The target was a putative bacterial thioredoxin: MRSGQGEGDHGGRLDAAELGARLGERATLVQFSSAFCQPCRATRRVLADVARMVDGVAHVEIDAEARLDLVRRLDVVRTPTVLVLDAAGRIVRRAAGQPRTADVIAALGAAV

The starting antibody Fv, with heavy (HC) and light (LC) chains each numbered sequentially, was: VH: QVQLVQSGAEVKKPGASVKVSCKASGYTFTLSRMHWVRQAPGQGLEWMGYIFLVNGETKYNEKFKGKATMTSDTSASTAYMELSSLRSDDTAVYYCARPLHPSSGDFGYWGQGTTVTVSS VL: DIVMTQSPSTLSASVGDRVTITCKASQSGFLTVAWYQQKPGKAPKLLISDDTTLQSGVPSRFSGSGSGTEFTLTISSLQPDDFATYFCQQNRYLPLTFGQGTKLEIK

A model of the two together, with the target as the first chain:
């Protein structure tokens, strides 16, 4: 089933300068977080574990309140929100809320 | 490497004010909150509040409202805390501290501390 | 405010001992706890974040555990460098609050 939106139109793209970190060689897991947010802390552990297990995957955590420019551009409506970027920084998957490890690993299949 | 370097020790008389600085380096200053923590001689640690550096928003521990004022200068990557109407029980070491992660209040990075001594 | 109560306030121990410091919160609510070490004249050093996550460069003899209202810091085999004051801290609700500290002294 396709969304009513085009893939590239809402996928968007992030580069290292915007992230404040290097992109992963194969993929980047980007996490938007807010302060004192328990689901965000749980998400950080999941994503860090996945990045450690899968070679070439980086994990970058962004304070949503510090990056309202990105929040608006990417239509981030809640925290945590996870984006999966491919090697070129294209957004190939996104999820709102705390993900399960298996879902993150499956989503990485779309990027690598 | 993240570093927080604070201004030097201050000796003040009761009724004076003092402004402590905390210069940050090794990260993008505006992407984090800067917290302040107090430690009176021989005592434990007390959280005083924070300033959110992107927009200047502050949150104060109620105990320190009216006593402490937190500001920043983003062009100098420096946070400030001013203490007004000093009393002898304001004698303490004052630390700036930064969270380890955006969603955390776990202070991974600390300044070296600034001793403020209030004596007649 | 969530009061964090540490026990014991002072602990005398010998090199090689296993020591445990307990921190109890005045109320529950999905708290997470950080642990700090502080030596005289120095800033606190973060040892453990999020209850159990050991920080880089911290020896593996340190461990954290707990949930709900009760949290512990354990040093499995005490070394000379470990004699210091230890603080727990809850980081879920403002104001952020620290335990009163536990001074670990040479017996």
């Amino acid at each position: 089933m396709r969304s009513g939106q085009g893939e590239g139109d809402h996928g968007g793209r992030l580069d290292a300068a915007e992230l404040g970190a290097r992109l992963g060689e194969r993929a980047t897991l980007v996490q938007f977080s807010s302060a004192f947010c328990q689901p965000c802390r749980a998400t950080r552990r999941v994503l860090a574990d996945v990045a450690r297990m899968v070679d070439g995957v980086a994990h970058v955590e962004i304070d949503a309140e510090a990056r309202l420019d990105l929040v608006r551009r990417l239509d981030v409506v809640r925290t945590p929100t996870v984006l999966v970027l491919d090697a070129a920084g294209r957004i190939v998957r996104r999820a709102a809320g705390q993900p399960r490890t298996a879902d993150v690993i499956a989503a990485l299949g779309a990027a690598v | 490497q993240v570093q927080l370097v604070q201004s030097g020790a201050e000796v003040k008389k009761p009724g004076a004010s003092v402004k402590v600085s905390c210069k940050a380096s090794g990260y993008t200053f505006t992407l984090s909150r800067m917290h302040w923590v107090r430690q009176a001689p021989g005592q434990g640690l007390e959280w005083m509040g924070y300033i959110f550096l992107v927009n200047g928003e502050t949150k104060y521990n109620e105990k320190f409202k009216g006593k402490a004022t937190m500001t920043s200068d983003t062009s100098a990557s420096t946070a400030y805390m001013e203490l007004s109407s000093l009393r002898s029980d304001d004698t303490a070491v004052y630390y700036c501290a930064r969270p380890l992660h955006p969603s955390s209040g776990d202070f991974g990075y600390w300044g070296q501390g600034t001793t403020v001594t209030v004596s007649s | 405010d969530i009061v964090m109560t540490q026990s014991p306030s002072t602990l005398s121990a010998s090199v090689g001992d296993r020591v445990t410091i307990t921190c109890k919160a005045s109320q529950s609510g999905f708290l997470t706890v950080a642990w700090y070490q502080q030596k005289p004249g120095k800033a606190p050093k973060l040892l453990i974040s999020d209850d159990t996550t050991l920080q880089s460069g911290v020896p593996s003899r340190f461990s954290g555990s707990g949930s709900g209202t009760e949290f512990t810091l354990t040093i499995s085999s005490l070394q000379p460098d470990d004699f210091a004051t230890y603080f727990c801290q809850q980081n879920r609700y403002l104001p952020l609050t620290f335990g009163q500290g536990t001074k670990l002294e040479i017996k």

All structures and binding outcomes described here were computed rather than measured.

## Step 1: HC 54 and 104

Against the target, the HC p.Val54Leu + p.Ser104Ile form was predicted to perform worse than the starting design. HC Val54 had rested on target Ala66, while HC Ser104 had grazed target Phe36, Arg41 and Arg44. Larger side chains may have crowded these sites, but the variant could not be placed reliably enough to tell.

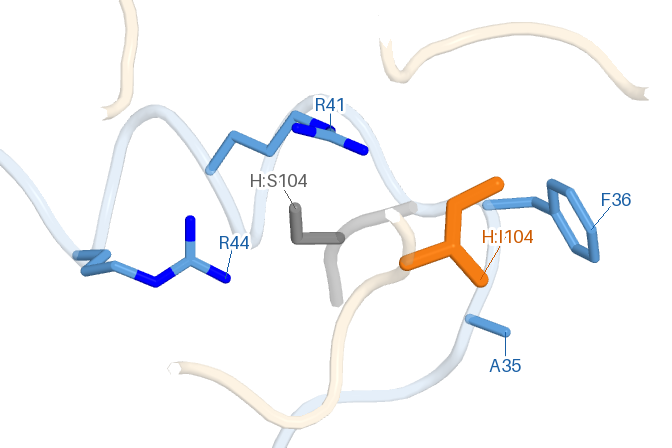
HC p.Ser104Ile is shown with the old side chain in gray, the new one in orange, and target Ala35, Phe36, Arg41 and Arg44 in blue. Only one of the repeated predictions is pictured each time, with dashes for its possible hydrogen bonds; a bond that most other predictions lack is treated as absent in the text.

## Step 2: HC 101 and 105, LC 53

According to the model, HC p.His101Asp + HC p.Gly105Leu + LC p.Thr53Ile likely diminished binding. In CDR-H3, HC His101 had leaned on target Arg44 and HC Gly105 had brushed target Phe36 and Arg41, whereas LC Thr53 had no regular partner. Aspartate might seem suited to an arginine, but no dependable complex emerged to show such a pair.

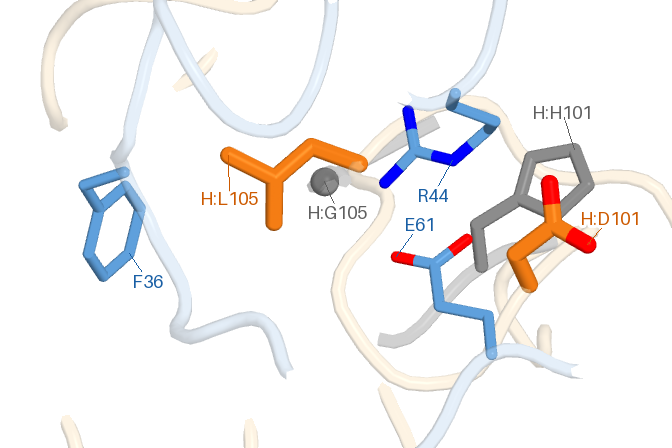
HC p.His101Asp + p.Gly105Leu are shown with target Phe36, Arg44 and Glu61.

## Step 3: HC 102 and 103, LC 91

In this model, HC p.Pro102Asn + HC p.Ser103Phe + LC p.Asn91Val appeared to leave the antibody worse at binding. HC Pro102 had lain against target Glu61 and Asp63. Hydrogen bonds had joined HC Ser103 to target Arg44 and Glu61, and LC Asn91 to target Arg41. Phenylalanine and valine side chains cannot make such bonds, although the new geometry was too uncertain to establish a cause.

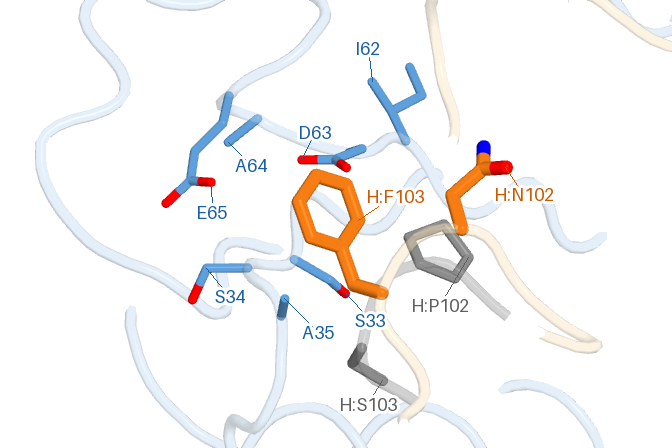
HC p.Pro102Asn + p.Ser103Phe are overlaid on the earlier pose, with target Ser33 to Ala35 and Ile62 to Glu65.

## Step 4: LC 30 and 32

The LC p.Phe30Asp + p.Thr32Ile form was predicted to perform far better than the start and became the current lead. In CDR-L1, LC Asp30 stayed against target Gln38 without the earlier backbone hydrogen bond, and LC Ile32 pressed on target Gln38 and Arg41, which threonine had only skimmed.

LC Asp51 gained a salt bridge to target Arg41 and LC Thr52 a hydrogen bond to target Arg45, while LC Asn91 lost its bonds to Arg41. Extra negative charge plausibly suited this arginine-rich helix, but neither mutation was tested alone.

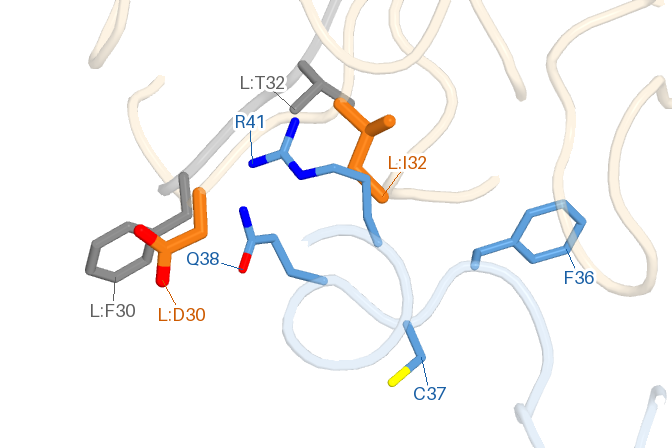
LC p.Phe30Asp + p.Thr32Ile are shown with target Phe36, Cys37, Gln38 and Arg41.

## Step 5: HC 101, LC 50 and 92

By the model's account, HC p.His101Trp + LC p.Asp50Gln + LC p.Arg92Tyr likely diminished binding greatly. Target Arg44 had been held by HC His101 and a salt bridge from LC Asp50, while LC Arg92 had hydrogen-bonded to the backbone of target Phe36. Glutamine removed the charge needed for that bridge, but without a trustworthy structure its share of the loss was unknown.

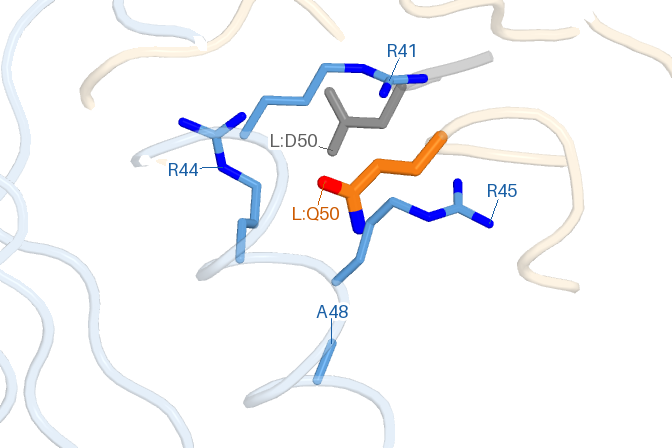
LC p.Asp50Gln is shown with target Arg41, Arg44, Arg45 and Ala48.

## Step 6: LC 51 and 52

As modelled, LC p.Asp51Asn + p.Thr52Asp appeared to leave binding weaker than in the current lead. Moving the charge one place along CDR-L2 exchanged the LC Asp51 salt bridge to target Arg41 for one from LC Asp52 to target Arg45. Since LC Asp50 also gained a bridge to Arg41, the contacts did not readily explain the decline.

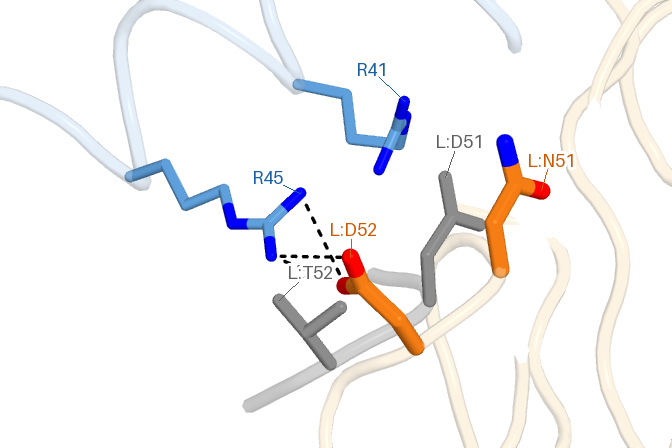
LC p.Asp51Asn + p.Thr52Asp are shown with target Arg41 and Arg45.

## Step 7: HC 50 and 103, LC 50

The HC p.Tyr50Pro + HC p.Ser103Thr + LC p.Asp50Leu form was predicted to perform far worse than the current lead. Target Phe36 had touched HC Tyr50 and shared a backbone hydrogen bond with HC Ser103. Proline may have distorted its strand, and leucine could not replace the LC Asp50 salt bridge to target Arg44. No reliable binding geometry was available to check either idea.

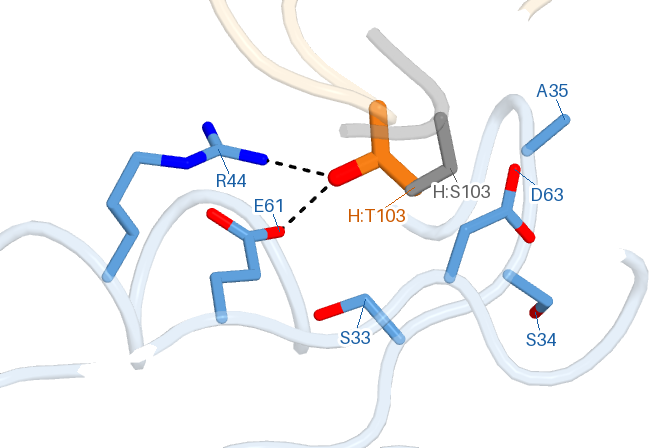
HC p.Ser103Thr is shown with target Ser33 to Ala35, Arg44, Glu61 and Asp63.

## Step 8: LC 51 and 53

The model indicated that LC p.Asp51Asn + p.Thr53Ile likely reduced binding. Neither new residue kept a steady hold on the target. The salt bridges from LC Asp51 to target Arg41 and from LC Asp50 to target Arg44 vanished, as did the LC Thr52 hydrogen bond to target Arg45. This suggested a loosening of CDR-L2 as a whole.

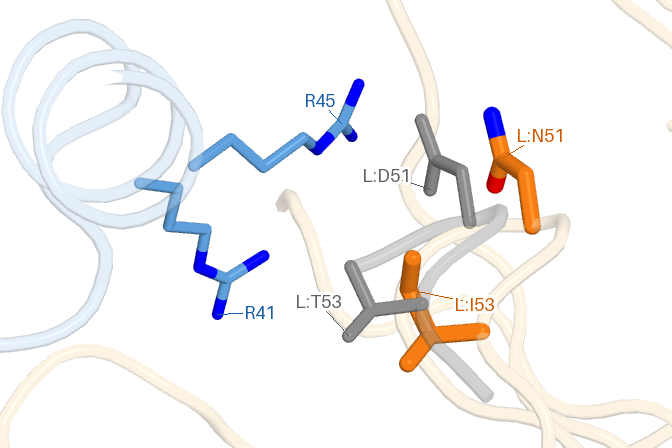
LC p.Asp51Asn + p.Thr53Ile are shown with target Arg41 and Arg45.

## Step 9: HC 31, LC 51 and 91

In this model, HC p.Leu31Thr + LC p.Asp51Thr + LC p.Asn91Leu appeared to leave the antibody far worse at binding. In CDR-H1, the shorter HC Thr31 gave up leucine's contact with target Arg67, and CDR-L2 lost its salt bridges to target Arg41 and Arg44. New contacts, including LC Leu91 against Arg41, apparently did not compensate.

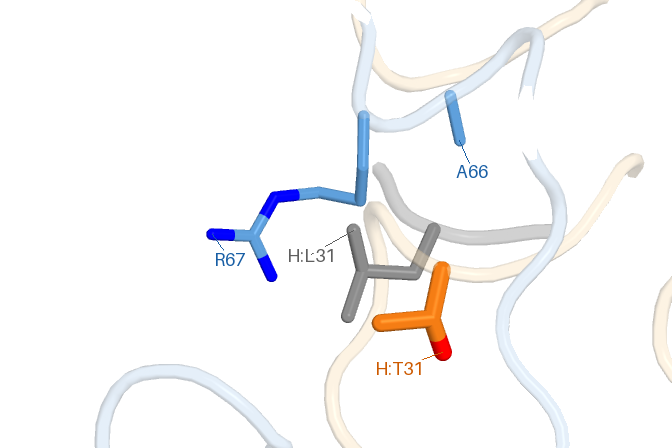
HC p.Leu31Thr is shown with target Ala66 and Arg67.

## Step 10: HC 31, LC 92

Against the target, the HC p.Leu31Ile + LC p.Arg92Tyr form was computed to perform far worse than the current lead. HC Ile31 lost contact with target Arg67, suggesting that hydrophobicity without the appropriate shape was insufficient. LC Tyr92 spread over target Phe36, Cys37 and Gln38 but lacked arginine's hydrogen bond to the Phe36 backbone, and LC Leu96 parted from Phe36.

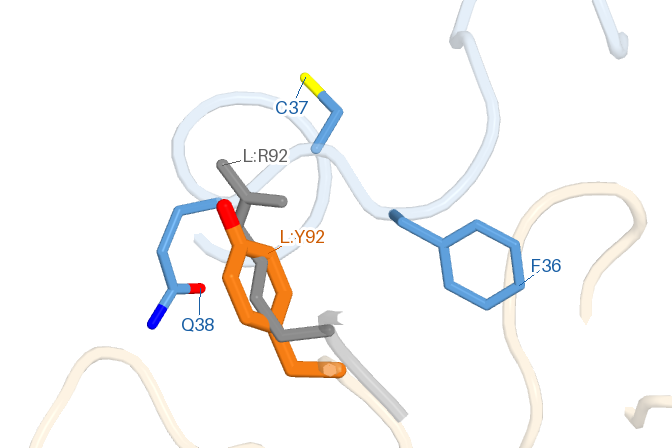
LC p.Arg92Tyr is shown with target Phe36, Cys37 and Gln38.

## Step 11: HC 31 and 101

According to the model, HC p.Leu31Asp + p.His101Gly likely weakened binding sharply. Despite its complementary charge, HC Asp31 did not engage target Arg67, and HC Gly101 had no side chain to lay against target Arg44. HC Ser103 gained hydrogen bonds, but LC Asp50 and Asp51 lost contacts with target Arg41.

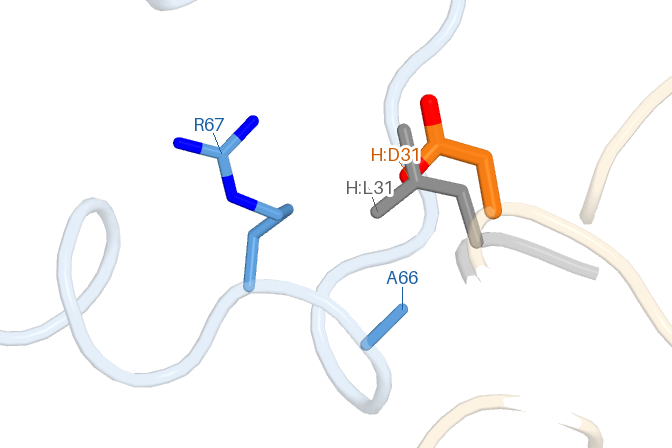
HC p.Leu31Asp is shown with target Ala66 and Arg67.

## Step 12: HC 101, LC 92

As modelled, HC p.His101Gln + LC p.Arg92Leu appeared to leave a much poorer binder. HC Gln101 only grazed target Arg44, and HC Ser103 lost its backbone bond to target Phe36, so the histidine ring may have helped seat CDR-H3. LC Leu92, like tyrosine before it, covered target Phe36 to Gln38 without supplying a hydrogen bond.

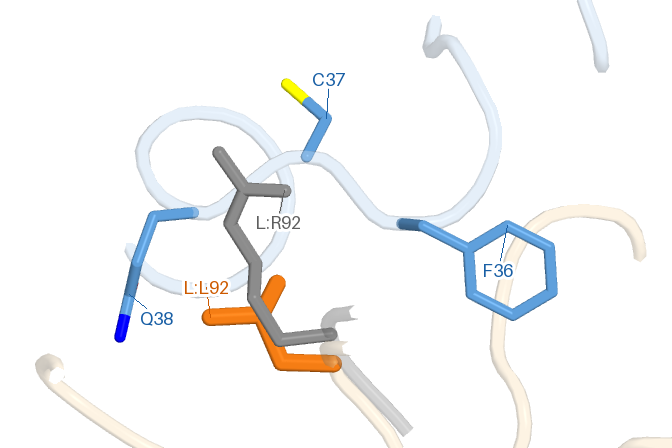
LC p.Arg92Leu is shown with target Phe36, Cys37 and Gln38.

## Step 13: HC 53, LC 32 and 52

The HC p.Leu53Pro + LC p.Ile32Thr + LC p.Thr52Asp form was predicted to perform better than the current lead and replaced it. The restored LC Thr32 hydrogen-bonded to target Gln38 and Arg41, and LC Asp52 turned a hydrogen bond with target Arg45 into a salt bridge.

HC position 53 had no lasting target contact before or after, and HC Glu57 came close to the like-charged target Glu65. The polar gains may have outweighed that repulsion, though no single mutation could be credited.

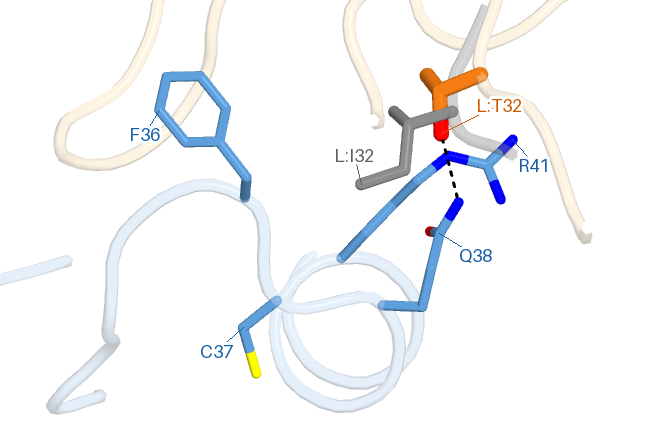
LC p.Ile32Thr is shown with target Phe36, Cys37, Gln38 and Arg41.

## Step 14: HC 101, LC 32 and 91

By the model's account, HC p.His101Glu + LC p.Thr32Gln + LC p.Asn91Tyr likely diminished binding greatly. Instead of pairing with target Arg44, HC Glu101 sat near target Glu61, where repulsion would be expected, and the HC Ser103 backbone bond to target Phe36 broke. LC Gln32 still touched target Arg41 but lacked threonine's hydrogen bonds, while LC Tyr91 added little contact.

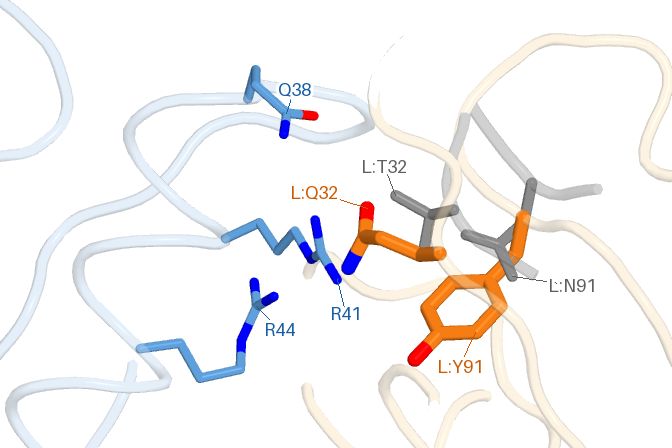
LC p.Thr32Gln + p.Asn91Tyr are shown with target Gln38, Arg41 and Arg44.

## Step 15: HC 52 and 103, LC 31

In this model, HC p.Phe52Tyr + HC p.Ser103Thr + LC p.Leu31Asp appeared to leave binding far weaker. HC Tyr52 hydrogen-bonded to target Asp63 but withdrew from target Glu65 and Ala66. HC Thr103 bonded to target Arg44 and Glu61 instead of Asp63, and LC Asp31 remained peripheral. The added hydrogen bonds apparently did not offset losses elsewhere, including the HC Leu31 contact with target Arg67.

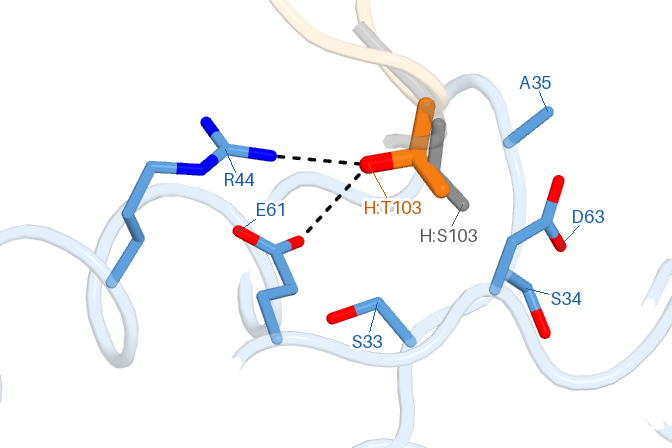
HC p.Ser103Thr is shown with target Ser33 to Ala35, Arg44, Glu61 and Asp63.

## Step 16: HC 31, LC 51

The HC p.Leu31Tyr + LC p.Asp51Asn form was computed to perform better than the current lead and was carried forward. HC Tyr31 both lay against target Arg67 and hydrogen-bonded to it, as a ring bearing a hydroxyl can. LC Asn51 gave up the salt bridge to target Arg41, while LC Asp50 gained one to target Arg45. Because LC p.Asp51Asn had earlier accompanied declines, tyrosine seemed the likelier contributor, although the backgrounds differed.

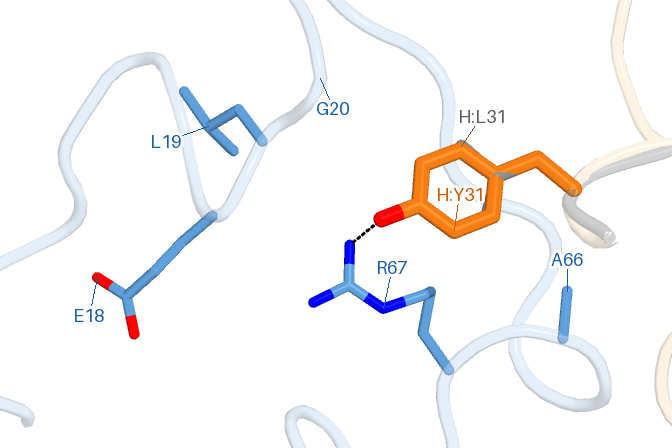
HC p.Leu31Tyr is shown with target Glu18 to Gly20, Ala66 and Arg67.

## Step 17: HC 31 and 103

The model indicated that HC p.Tyr31Lys + p.Ser103Phe likely reduced binding severely. HC Lys31 lost touch with target Arg67, perhaps through charge repulsion. HC Phe103 kept the backbone bond to target Phe36 but had no hydroxyl for target Asp63, and the LC Asp52 salt bridge to target Arg45 also disappeared.

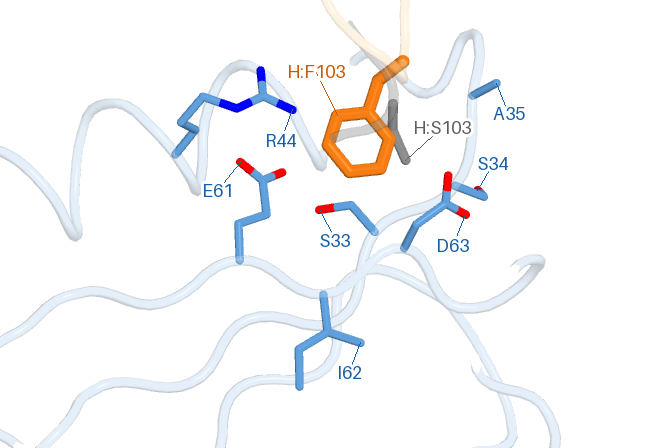
HC p.Ser103Phe is shown with target Ser33 to Ala35, Arg44 and Glu61 to Asp63.

## The resulting design

The best design came from step 16 and was predicted to bind far better than the start. It carried HC p.Leu31Tyr + p.Leu53Pro and LC p.Phe30Asp + p.Asp51Asn + p.Thr52Asp: VH: QVQLVQSGAEVKKPGASVKVSCKASGYTFTYSRMHWVRQAPGQGLEWMGYIFPVNGETKYNEKFKGKATMTSDTSASTAYMELSSLRSDDTAVYYCARPLHPSSGDFGYWGQGTTVTVSS VL: DIVMTQSPSTLSASVGDRVTITCKASQSGDLTVAWYQQKPGKAPKLLISDNDTLQSGVPSRFSGSGSGTEFTLTISSLQPDDFATYFCQQNRYLPLTFGQGTKLEIK

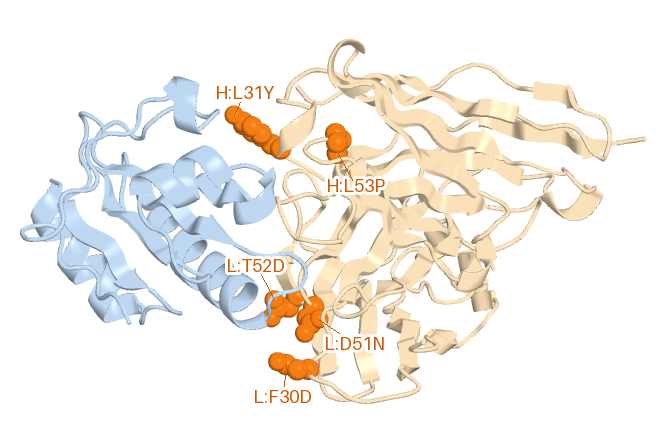
The final complex is shown with the target in pale blue, the binder in pale orange and the side chains that differ from the start as orange spheres.

On the light chain, the predictions favored aspartates at LC 50 and 52 facing target Arg41 and Arg45, with the small polar LC Asp30 and Thr32 bonding to target Gln38 and Arg41. LC Leu94 and Leu96 provided nonpolar cover for target Phe36, and LC Arg92 lay against Gln38.

On the heavy chain, they favored rings against target arginines: HC Tyr31 at Arg67 and HC His101 at Arg44. The target's acidic Glu61, Asp63 and Glu65 were met by the positive HC Arg33 and the packing of HC Phe52 and Pro102, while the small HC Ser103 bonded to Asp63 and the Phe36 backbone.

With the caveat that mutations were always tested in groups, the predictions disfavored neutralizing LC Asp50, replacing HC His101 or LC Arg92, enlarging HC 103 to 105, and placing charged or beta-branched side chains at HC 31.